The starting design is a nanobody modelled against a PaaI family thioesterase from Intestinimonas.

Target: MDSCSKPIPIPEGLLLCHDPFALYNHIKITALFDDGSATGELTIRPDSLNPYGIVHGGCLTTLADTVGGWGVYAATKRPCVTASYTLNFLRPAKGNCDQKIFCRAVPEKIGNKLCVYRLIITNESGTELSTGLFTFFLVETPISNPVSIPSEHA

Starting design: QVQLVESGGGSAQPGGSLRLSCAVSGSLSGANAIGWFRQAPGKQRELVARIIRLVDYPNYADSVKGRFTISRDNGWNTVYLQSNSLKPEDSAVYYCNVIGPGPGDDDDYDYWGQGTQVTVSS

Predicted structure:
Amino acid sequence: MDSCSKPIPIPEGLLLCHDPFALYNHIKITALFDDGSATGELTIRPDSLNPYGIVHGGCLTTLADTVGGWGVYAATKRPCVTASYTLNFLRPAKGNCDQKIFCRAVPEKIGNKLCVYRLIITNESGTELSTGLFTFFLVETPISNPVSIPSEHA
Amino acid sequence: QVQLVESGGGSAQPGGSLRLSCAVSGSLSGANAIGWFRQAPGKQRELVARIIRLVDYPNYADSVKGRFTISRDNGWNTVYLQSNSLKPEDSAVYYCNVIGPGPGDDDDYDYWGQGTQVTVSS
């Protein structure tokens, strides 16, 4: 991984590039690598926070899910859906707006039908905030872009 | 006990390049982050570039993105800053910074080098 991983381009124009929920949560992908690893970041905003002023666990989960899914794309060039996950919140993510939360997705297993990824989330100082495993199911047909679906037809 | 030694500073023409190095000695094998800050006279110290160990991906200030490249050795004992397309605005003292275990149970302790001057002529 260390000596063999090389950055690859983040594609444009794919359905995966149009992720309204990631945008809503202020998430962007920062790098993809040829070993299937990926990195991303979340910019903390007031709407990222729980009632106690800590970054909501759901926002951190969305960050991990998004970066993990991009890792699967980097490894397989195939779309995926999340099958299951665990995520442990080891330390609170202080709700300092405009600061960033960083995420790395590292493949544990790239299979023919399933990929398992380790997810690591840190603050700007590099303190580990969360860690977990995500299992992604590879799909045969690309998922349609839902923002293009006419509103009157189900 | 922990020491950070910068080298590679000096003078450059606009558009030139310098390569800064920071050697880390002591017991910082568990560092959380390693990077570079800079401080121009009369200004606050600012982040230039940083690598977080667990993410192992560089982060850059907007002002240097695309021009500067941070890298590290496999052992995390040396961090480098390749500074290209230098501008007079890049003139500052550049400090190596490590965040890691400090005295007691402080996991976010900042270690600083003595700094190395970079001067880009106008």
């Amino acid at each position: 991984m260390d000596s063999c991983s090389k950055p690859i381009p983040i594609p444009e124009g794919l359905l995966l590039c149009h992720d309204p929920f990631a945008l809503y949560n202020h998430i962007k992908i920062t790098a993809l690598f040829d070993d299937g690893s990926a990195t991303g970041e979340l910019t903390i905003r007031p709407d990222s926070l729980n009632p106690y002023g800590i970054v909501h666990g759901g926002c951190l989960t969305t960050l991990a899910d998004t970066v993990g899914g991009w890792g699967v794309y980097a490894a397989t060039k195939r779309p995926c859906v999340t099958a299951s996950y665990t995520l442990n919140f080891l330390r609170p993510a202080k709700g300092n707006c405009d600061q960033k939360i960083f995420c790395r997705a590292v493949p544990e297993k790239i299979g023919n039908k399933l990929c398992v990824y380790r997810l690591i989330i840190t603050n700007e100082s590099g303190t580990e905030l969360s860690t977990g495993l995500f299992t992604f199911f590879l799909v045969e047909t690309p998922i349609s872009n839902p923002v293009s679906i006419p509103s009157e037809h189900a | 006990q922990v020491q950070l030694v910068e080298s590679g500073g000096g003078s450059a023409q606009p558009g030139g390049s310098l390569r800064l190095s920071c050697a880390v000695s002591g017991s910082l094998s568990g560092a959380n982050a390693i990077g570079w800050f800079r401080q121009a006279p009369g200004k606050q110290r600012e982040l230039v570039a940083r690598i977080i160990r667990l993410v192992d991906y560089p982060n850059y200030a907007d002002s240097v993105k695309g021009r500067f490249t941070i890298s590290r050795d496999n052992g995390w004992n040396t961090v480098y800053l390749q500074s290209n397309s230098l501008k007079p605005e890049d003139s500052a003292v550049y400090y190596c910074n490590v965040i890691g275990p400090g005295p007691g149970d402080d996991d976010d302790y900042d270690y600083w080098g003595q700094g190395t001057q970079v001067t880009v002529s106008s």

Numbering is sequential along each chain and follows no antibody scheme. All structures and changes in binding described here are predictions, not measurements.

The binder's CDR2 forms most of the interface. Its Ile52, Leu54, Val55, Tyr57 and Asn59 lie across target strands carrying Thr30, Thr39, Phe102, Ile120 and Thr122. Beside them, the target loop from Asn123 to Glu128 meets all three CDRs, and the binder's Asp107 forms a salt bridge with target Arg91. Changes are always made to the binder, each round building on the working design, the best so far.

The first round is Asn32Lys + Ile34Leu, in CDR1. Asn32 rests against target Gly126, while Ile34 has no lasting contact. The pair is predicted to bind better and becomes the working design. Lys32 keeps the Gly126 contact and adds a hydrogen bond to target Thr127, and Leu34 stays out of the interface. Lysine's longer reach is the likely benefit, though it is not tested alone.

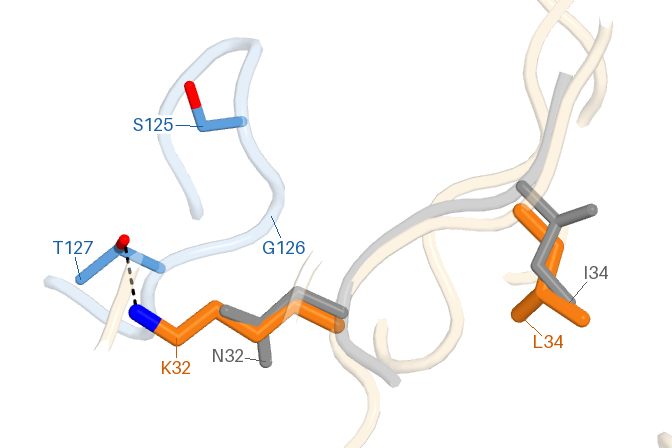
Asn32Lys + Ile34Leu near target Ser125, Gly126 and Thr127, with old side chains gray, new ones orange and target residues blue. Dashes in these pictures mark polar contacts in a single prediction; the text goes by what most predictions agree on, which may be fewer bonds.

Arg50Phe + Tyr57Gln alters two residues that hydrogen-bond to the target's backbone, Arg50 at Glu124 and Tyr57 at Thr30. Tyr57 also lies against target Ala31 and Thr39. The modelled interaction gets much weaker, and no reliable pose emerges. Phenylalanine cannot donate arginine's hydrogen bond and glutamine lacks tyrosine's broad ring, so either could be responsible.

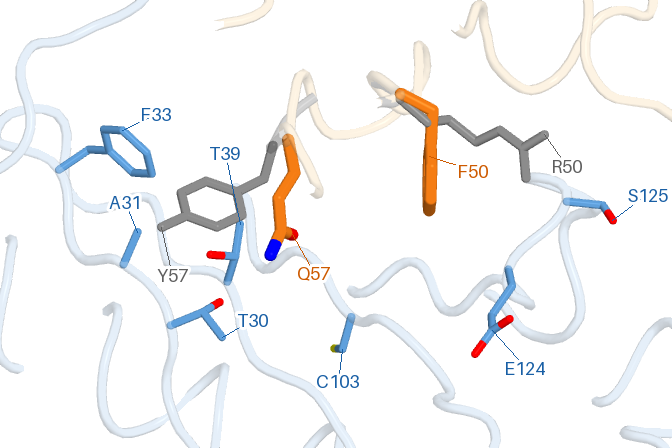
Arg50Phe + Tyr57Gln laid onto the earlier pose, near target Thr30, Thr39 and Glu124.

Next comes Leu54Tyr + Val55Ala. Leu54 sits against target Ile120, Thr122 and Glu128, and Val55 against Thr39, Phe102, Arg104 and Thr122. The predicted effect is strongly negative, with the binder's position uncertain. Enlarging one side chain while shrinking its neighbor probably spoils a close fit to the strands.

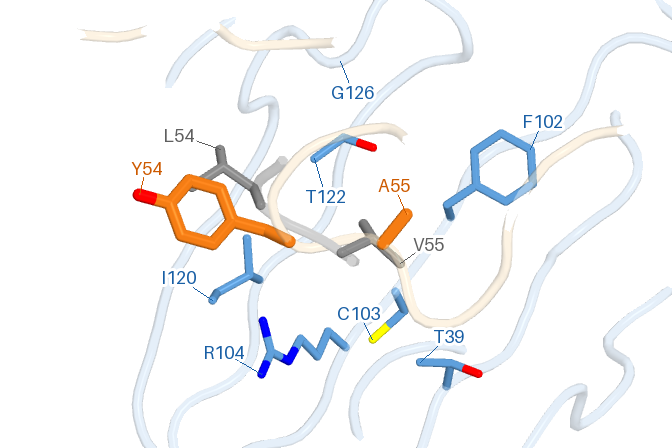
Leu54Tyr + Val55Ala laid onto the earlier pose, near target Phe102, Ile120 and Thr122.

In Asp56Phe + Asp107Gln, the original aspartates only graze target Arg104 and Arg91, respectively. This is computed to be very unfavorable. Phe56 leans on Arg104 and Gln107 loses contact. Binder Val55 now reaches target Ile120, while Tyr57 trades its hold on Thr30 and Ala31 for Phe102 and a hydrogen bond to Glu41. That rearrangement may be costly, as may removing acidic groups near arginines.

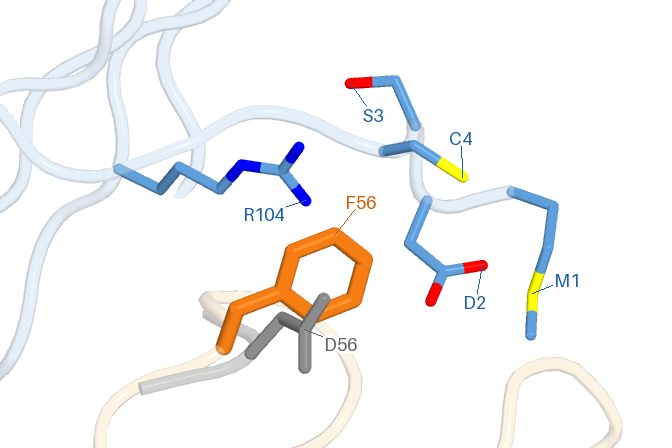
Asp56Phe near target Met1 and Arg104.

Leu54Glu + Tyr57Ile replaces the leucine lying on target Ile120, Thr122 and Glu128, and the tyrosine bonded to Thr30. The variant is predicted to bind far worse and cannot be placed with confidence. Glutamate would bring negative charge beside nonpolar Ile120 and acidic Glu128, and isoleucine has no hydroxyl to offer the target's backbone.

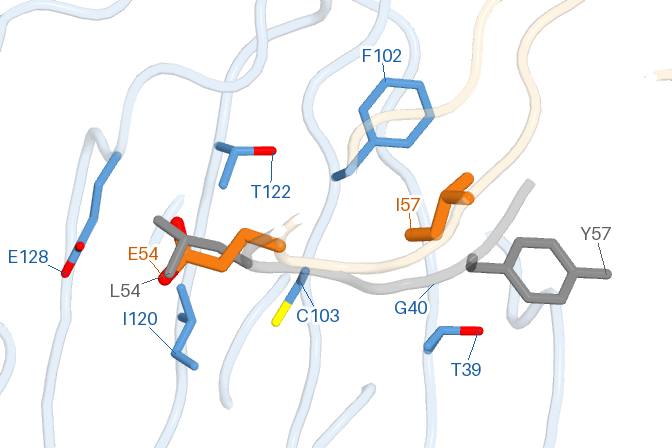
Leu54Glu + Tyr57Ile near target Thr39, Ile120, Thr122 and Glu128.

Ala33Gly + Ile52Tyr follows. The binder's Ala33 brushes target Ser125, while Ile52 nestles among Phe102, Thr122, Glu124 and Gly126. The predicted effect is large and negative, leaving no dependable pose. Tyrosine may be too bulky for this junction of strand and loop, and glycine could also loosen CDR1.

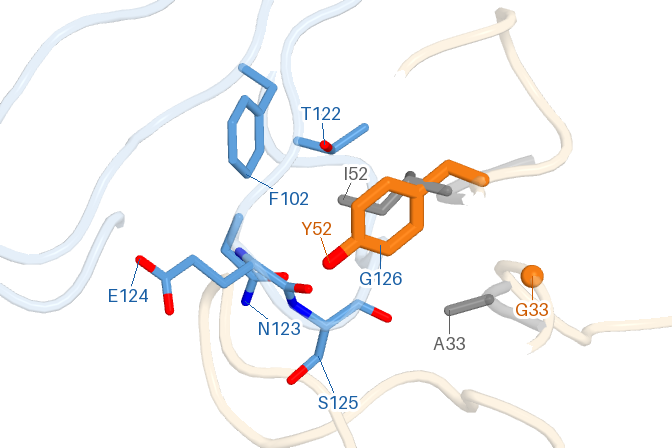
Ala33Gly + Ile52Tyr laid onto the earlier pose, near target Phe102, Thr122 and Ser125.

Asp108Val + Tyr109Glu lies in CDR3, where Asp108 hydrogen-bonds to target Thr127 and Tyr109 makes no persistent contact. The modelled interaction gets stronger, and both changes join the working design. Val108 only skims target Ser125 and Thr127, and Glu109 stays clear. Elsewhere, binder Asp106 gains a salt bridge with target Arg91, while framework Lys65 comes near the like-charged target Lys28. The gain may be indirect, coming from how CDR3 settles.

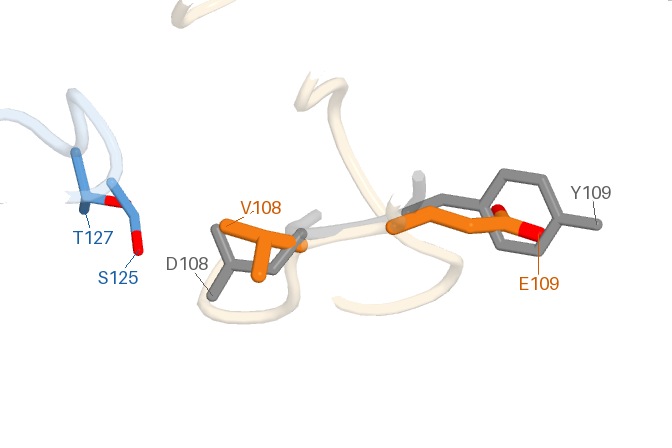
Asp108Val + Tyr109Glu near target Ser125 and Thr127.

With Lys32Ile + Leu54Ala, the residues replaced are the lysine bonded to target Thr127 and the leucine covering Ile120 and Thr122. The pair is computed to be highly unfavorable, and its placement is doubtful. Isoleucine cannot make the lysine's hydrogen bond, and alanine probably falls short of the strand.

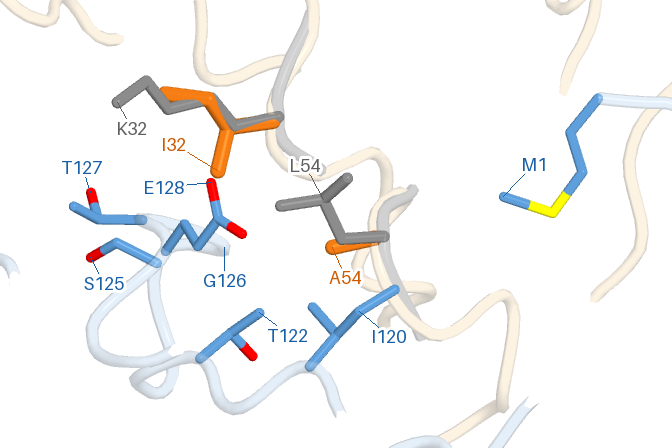
Lys32Ile + Leu54Ala laid onto the earlier pose, near target Ile120, Thr122 and Thr127.

Arg53Lys + Asp56Glu preserves both charges. The old residues each lightly touch target Arg104, and Asp56 also grazes Met1. The variant is predicted to bind much worse. Lys53 loses contact, while Glu56 forms a salt bridge with Arg104. Binder Val55 and Tyr57 leave target Thr39, picking up Cys103 and Phe102 respectively, and Arg50 loses its bond to Glu124. The new salt bridge apparently cannot make up for the disturbance across CDR2.

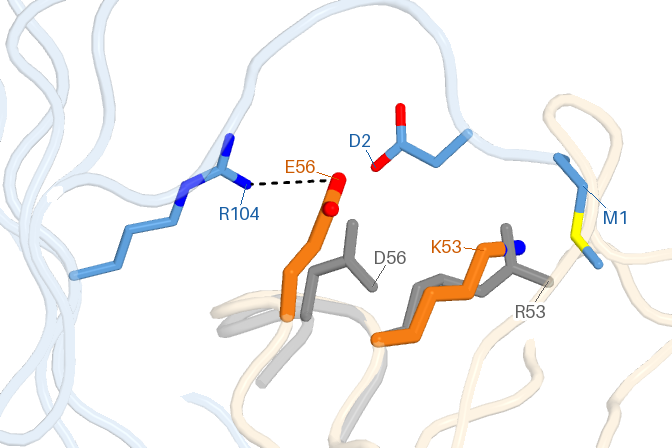
Arg53Lys + Asp56Glu near target Met1, Asp2 and Arg104.

Arg50Val + Asp56Glu involves the arginine bonded to the backbone of target Glu124 and the aspartate near Met1 and Arg104. The modelled interaction weakens sharply, without a trustworthy pose. Valine cannot supply that bond, but Glu56 appeared in the previous loss too, so the cause remains open.

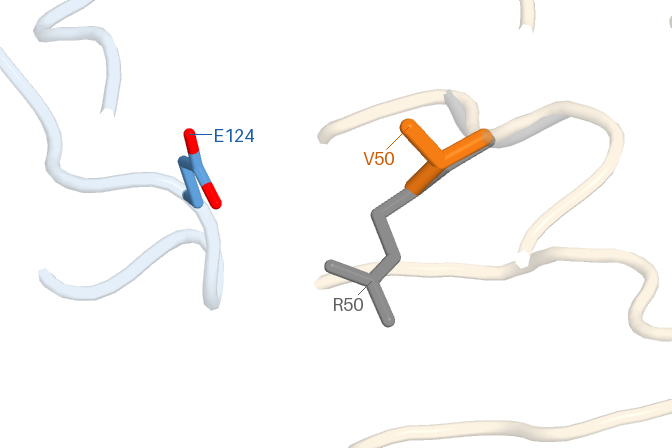
Arg50Val laid onto the earlier pose, near target Glu124.

Lys32Leu + Leu54Ile returns to the contacts with target Gly126 and Thr127, and with Ile120, Thr122 and Glu128. The predicted effect is strongly negative, and the binder has no well-defined position. Leu32 cannot hydrogen-bond through its side chain. Isoleucine matches leucine in size but branches nearer the backbone, which may also matter.

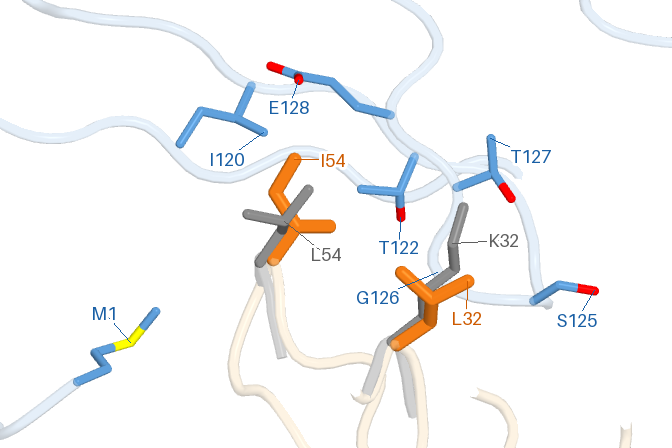
Lys32Leu + Leu54Ile laid onto the earlier pose, near target Ile120, Thr122 and Thr127.

In Arg53Gln + Tyr57Phe, Arg53 starts at the fringe of target Arg104, and Tyr57 bonds to Thr30 while covering Ala31 and Thr39. This variant is predicted to bind worse. Gln53 still grazes Arg104, and Phe57 keeps the ring contacts but loses the hydrogen bond. The loss is milder than with glutamine or isoleucine at 57, suggesting that both ring and hydroxyl contribute, although the partner changes differ.

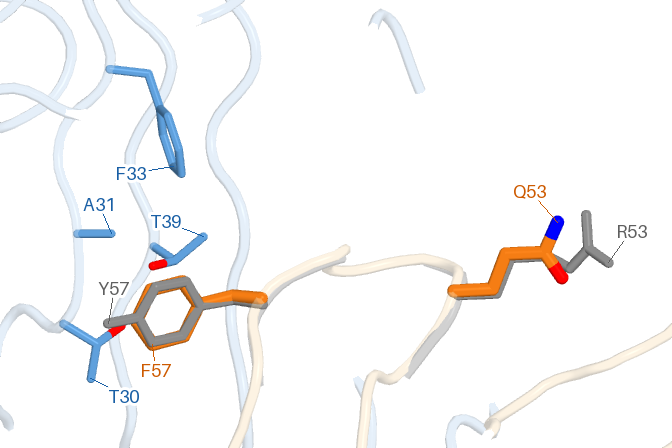
Arg53Gln + Tyr57Phe near target Thr30, Ala31, Phe33 and Thr39.

Ile52Arg + Asp56Tyr changes the isoleucine between target Phe102 and the Glu124 loop, along with the aspartate beside Arg104. It is computed to be very unfavorable, with no convincing pose. A long, charged arginine probably fits poorly where a compact nonpolar group sat, and Tyr56 adds further bulk.

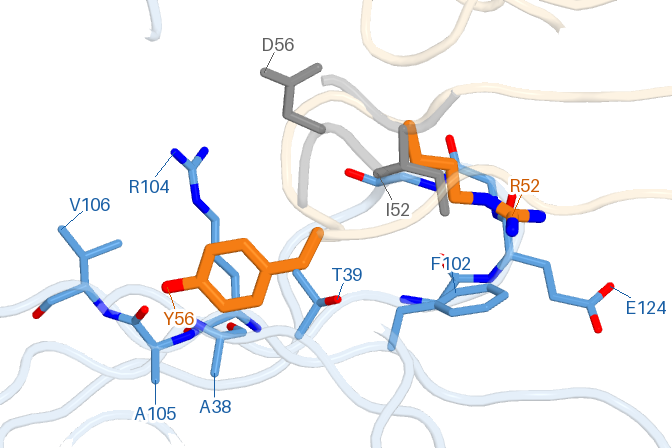
Ile52Arg + Asp56Tyr laid onto the earlier pose, near target Phe102, Arg104 and Glu124.

Tyr57Ile + Asp106Gly replaces the tyrosine bonded to target Thr30 and the aspartate paired with Arg91. The modelled interaction gets much weaker. The pose shifts, with Ile57 meeting target Thr39 and Phe102 instead of Thr30 and Ala31, and binder Val55 leaving Thr39 and Phe102. Gly106 holds no contact. Without the tyrosine, CDR2 seems to slide out of place, though the lost salt bridge could contribute.

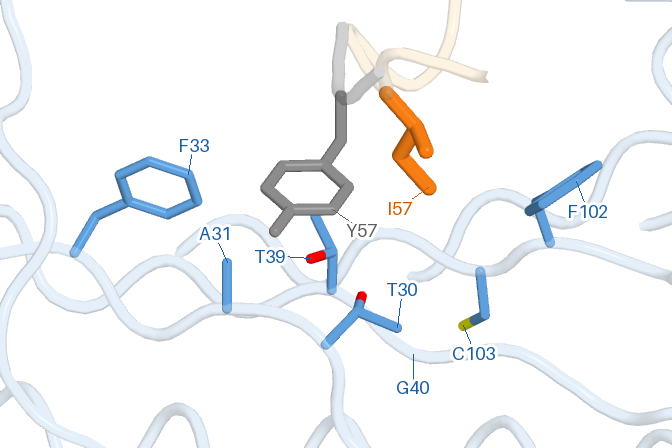
Tyr57Ile near target Thr30, Ala31, Thr39 and Phe102.

Ile52Tyr + Arg53Met alters neighbors, one tucked against target Phe102, Thr122 and the adjoining loop, the other just reaching Arg104. The pair is predicted to bind far worse, and its pose is unresolved. Tyr52 has now fared badly with two different partners, which supports the idea of crowding there.

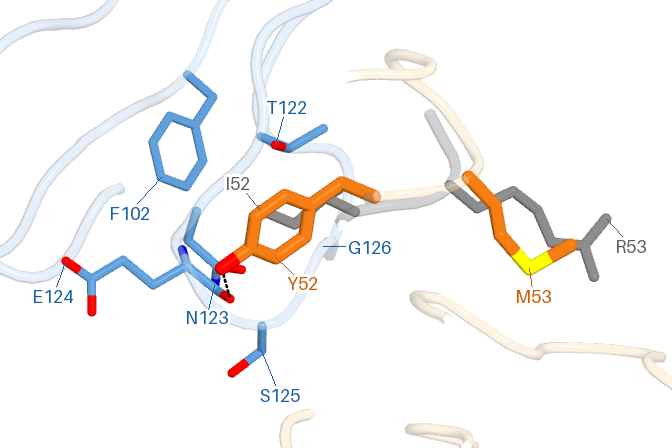
Ile52Tyr + Arg53Met near target Phe102, Thr122, Glu124 and Gly126.

Ala31Met + Asp106Gly changes a CDR1 alanine with no regular contact and the aspartate bridging to target Arg91. The predicted effect is positive, and both are kept. Met31 stays off the target, while the backbone of Gly106 hydrogen-bonds to target Thr127, and binder Asp105 now pairs with Arg91. Glycine's flexibility may permit this arrangement, though a role for Met31 cannot be excluded. In hindsight, Tyr57Ile is the likelier cause of the earlier loss with Gly106.

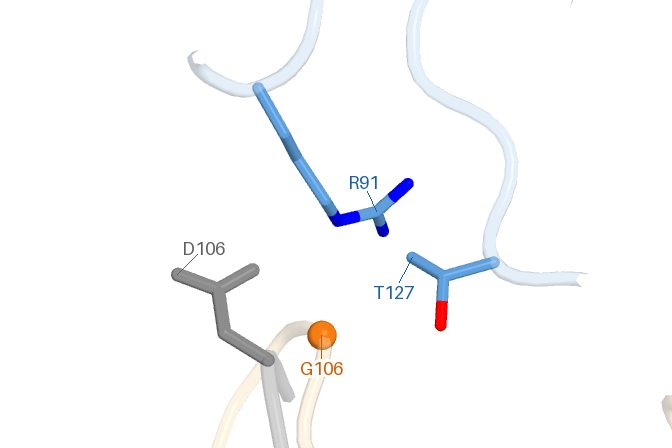
Asp106Gly near target Arg91 and Thr127.

This is the best design overall, carrying Ala31Met + Asn32Lys + Ile34Leu + Asp106Gly + Asp108Val + Tyr109Glu. It is predicted to bind far better than the start, with a confidently modelled interface.

Final design: QVQLVESGGGSAQPGGSLRLSCAVSGSLSGMKALGWFRQAPGKQRELVARIIRLVDYPNYADSVKGRFTISRDNGWNTVYLQSNSLKPEDSAVYYCNVIGPGPGDGDVEDYWGQGTQVTVSS

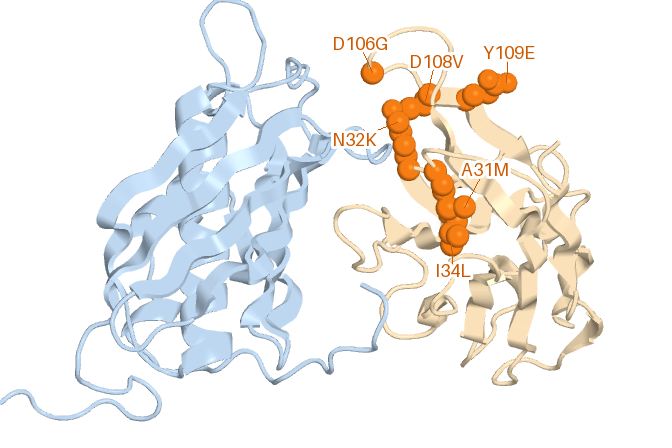
The whole final complex, with the target pale blue, the binder pale orange and side chains that differ from the start as orange spheres.

For this target, the predictions favor keeping CDR2 intact. That means compact nonpolar side chains at binder positions 52, 54 and 55 over target Phe102, Ile120 and Thr122, arginine at 50 to reach the Glu124 backbone, and tyrosine at 57 for both its ring and its bond to Thr30. Around this core, they favor hydrogen bonds to target Thr127, here from Lys32 and the Gly106 backbone, and a CDR3 aspartate near target Arg91, whose exact position can vary.

They disfavor bulk or charge at 52, reshaping Leu54, enlarging Asp56, replacing Arg53 and putting nonpolar residues at 32. Because changes came in pairs, each of these is an inference. Still, every round that altered CDR2 is predicted to bind worse, even when it added a salt bridge, and all the predicted gains come from CDR1 and CDR3.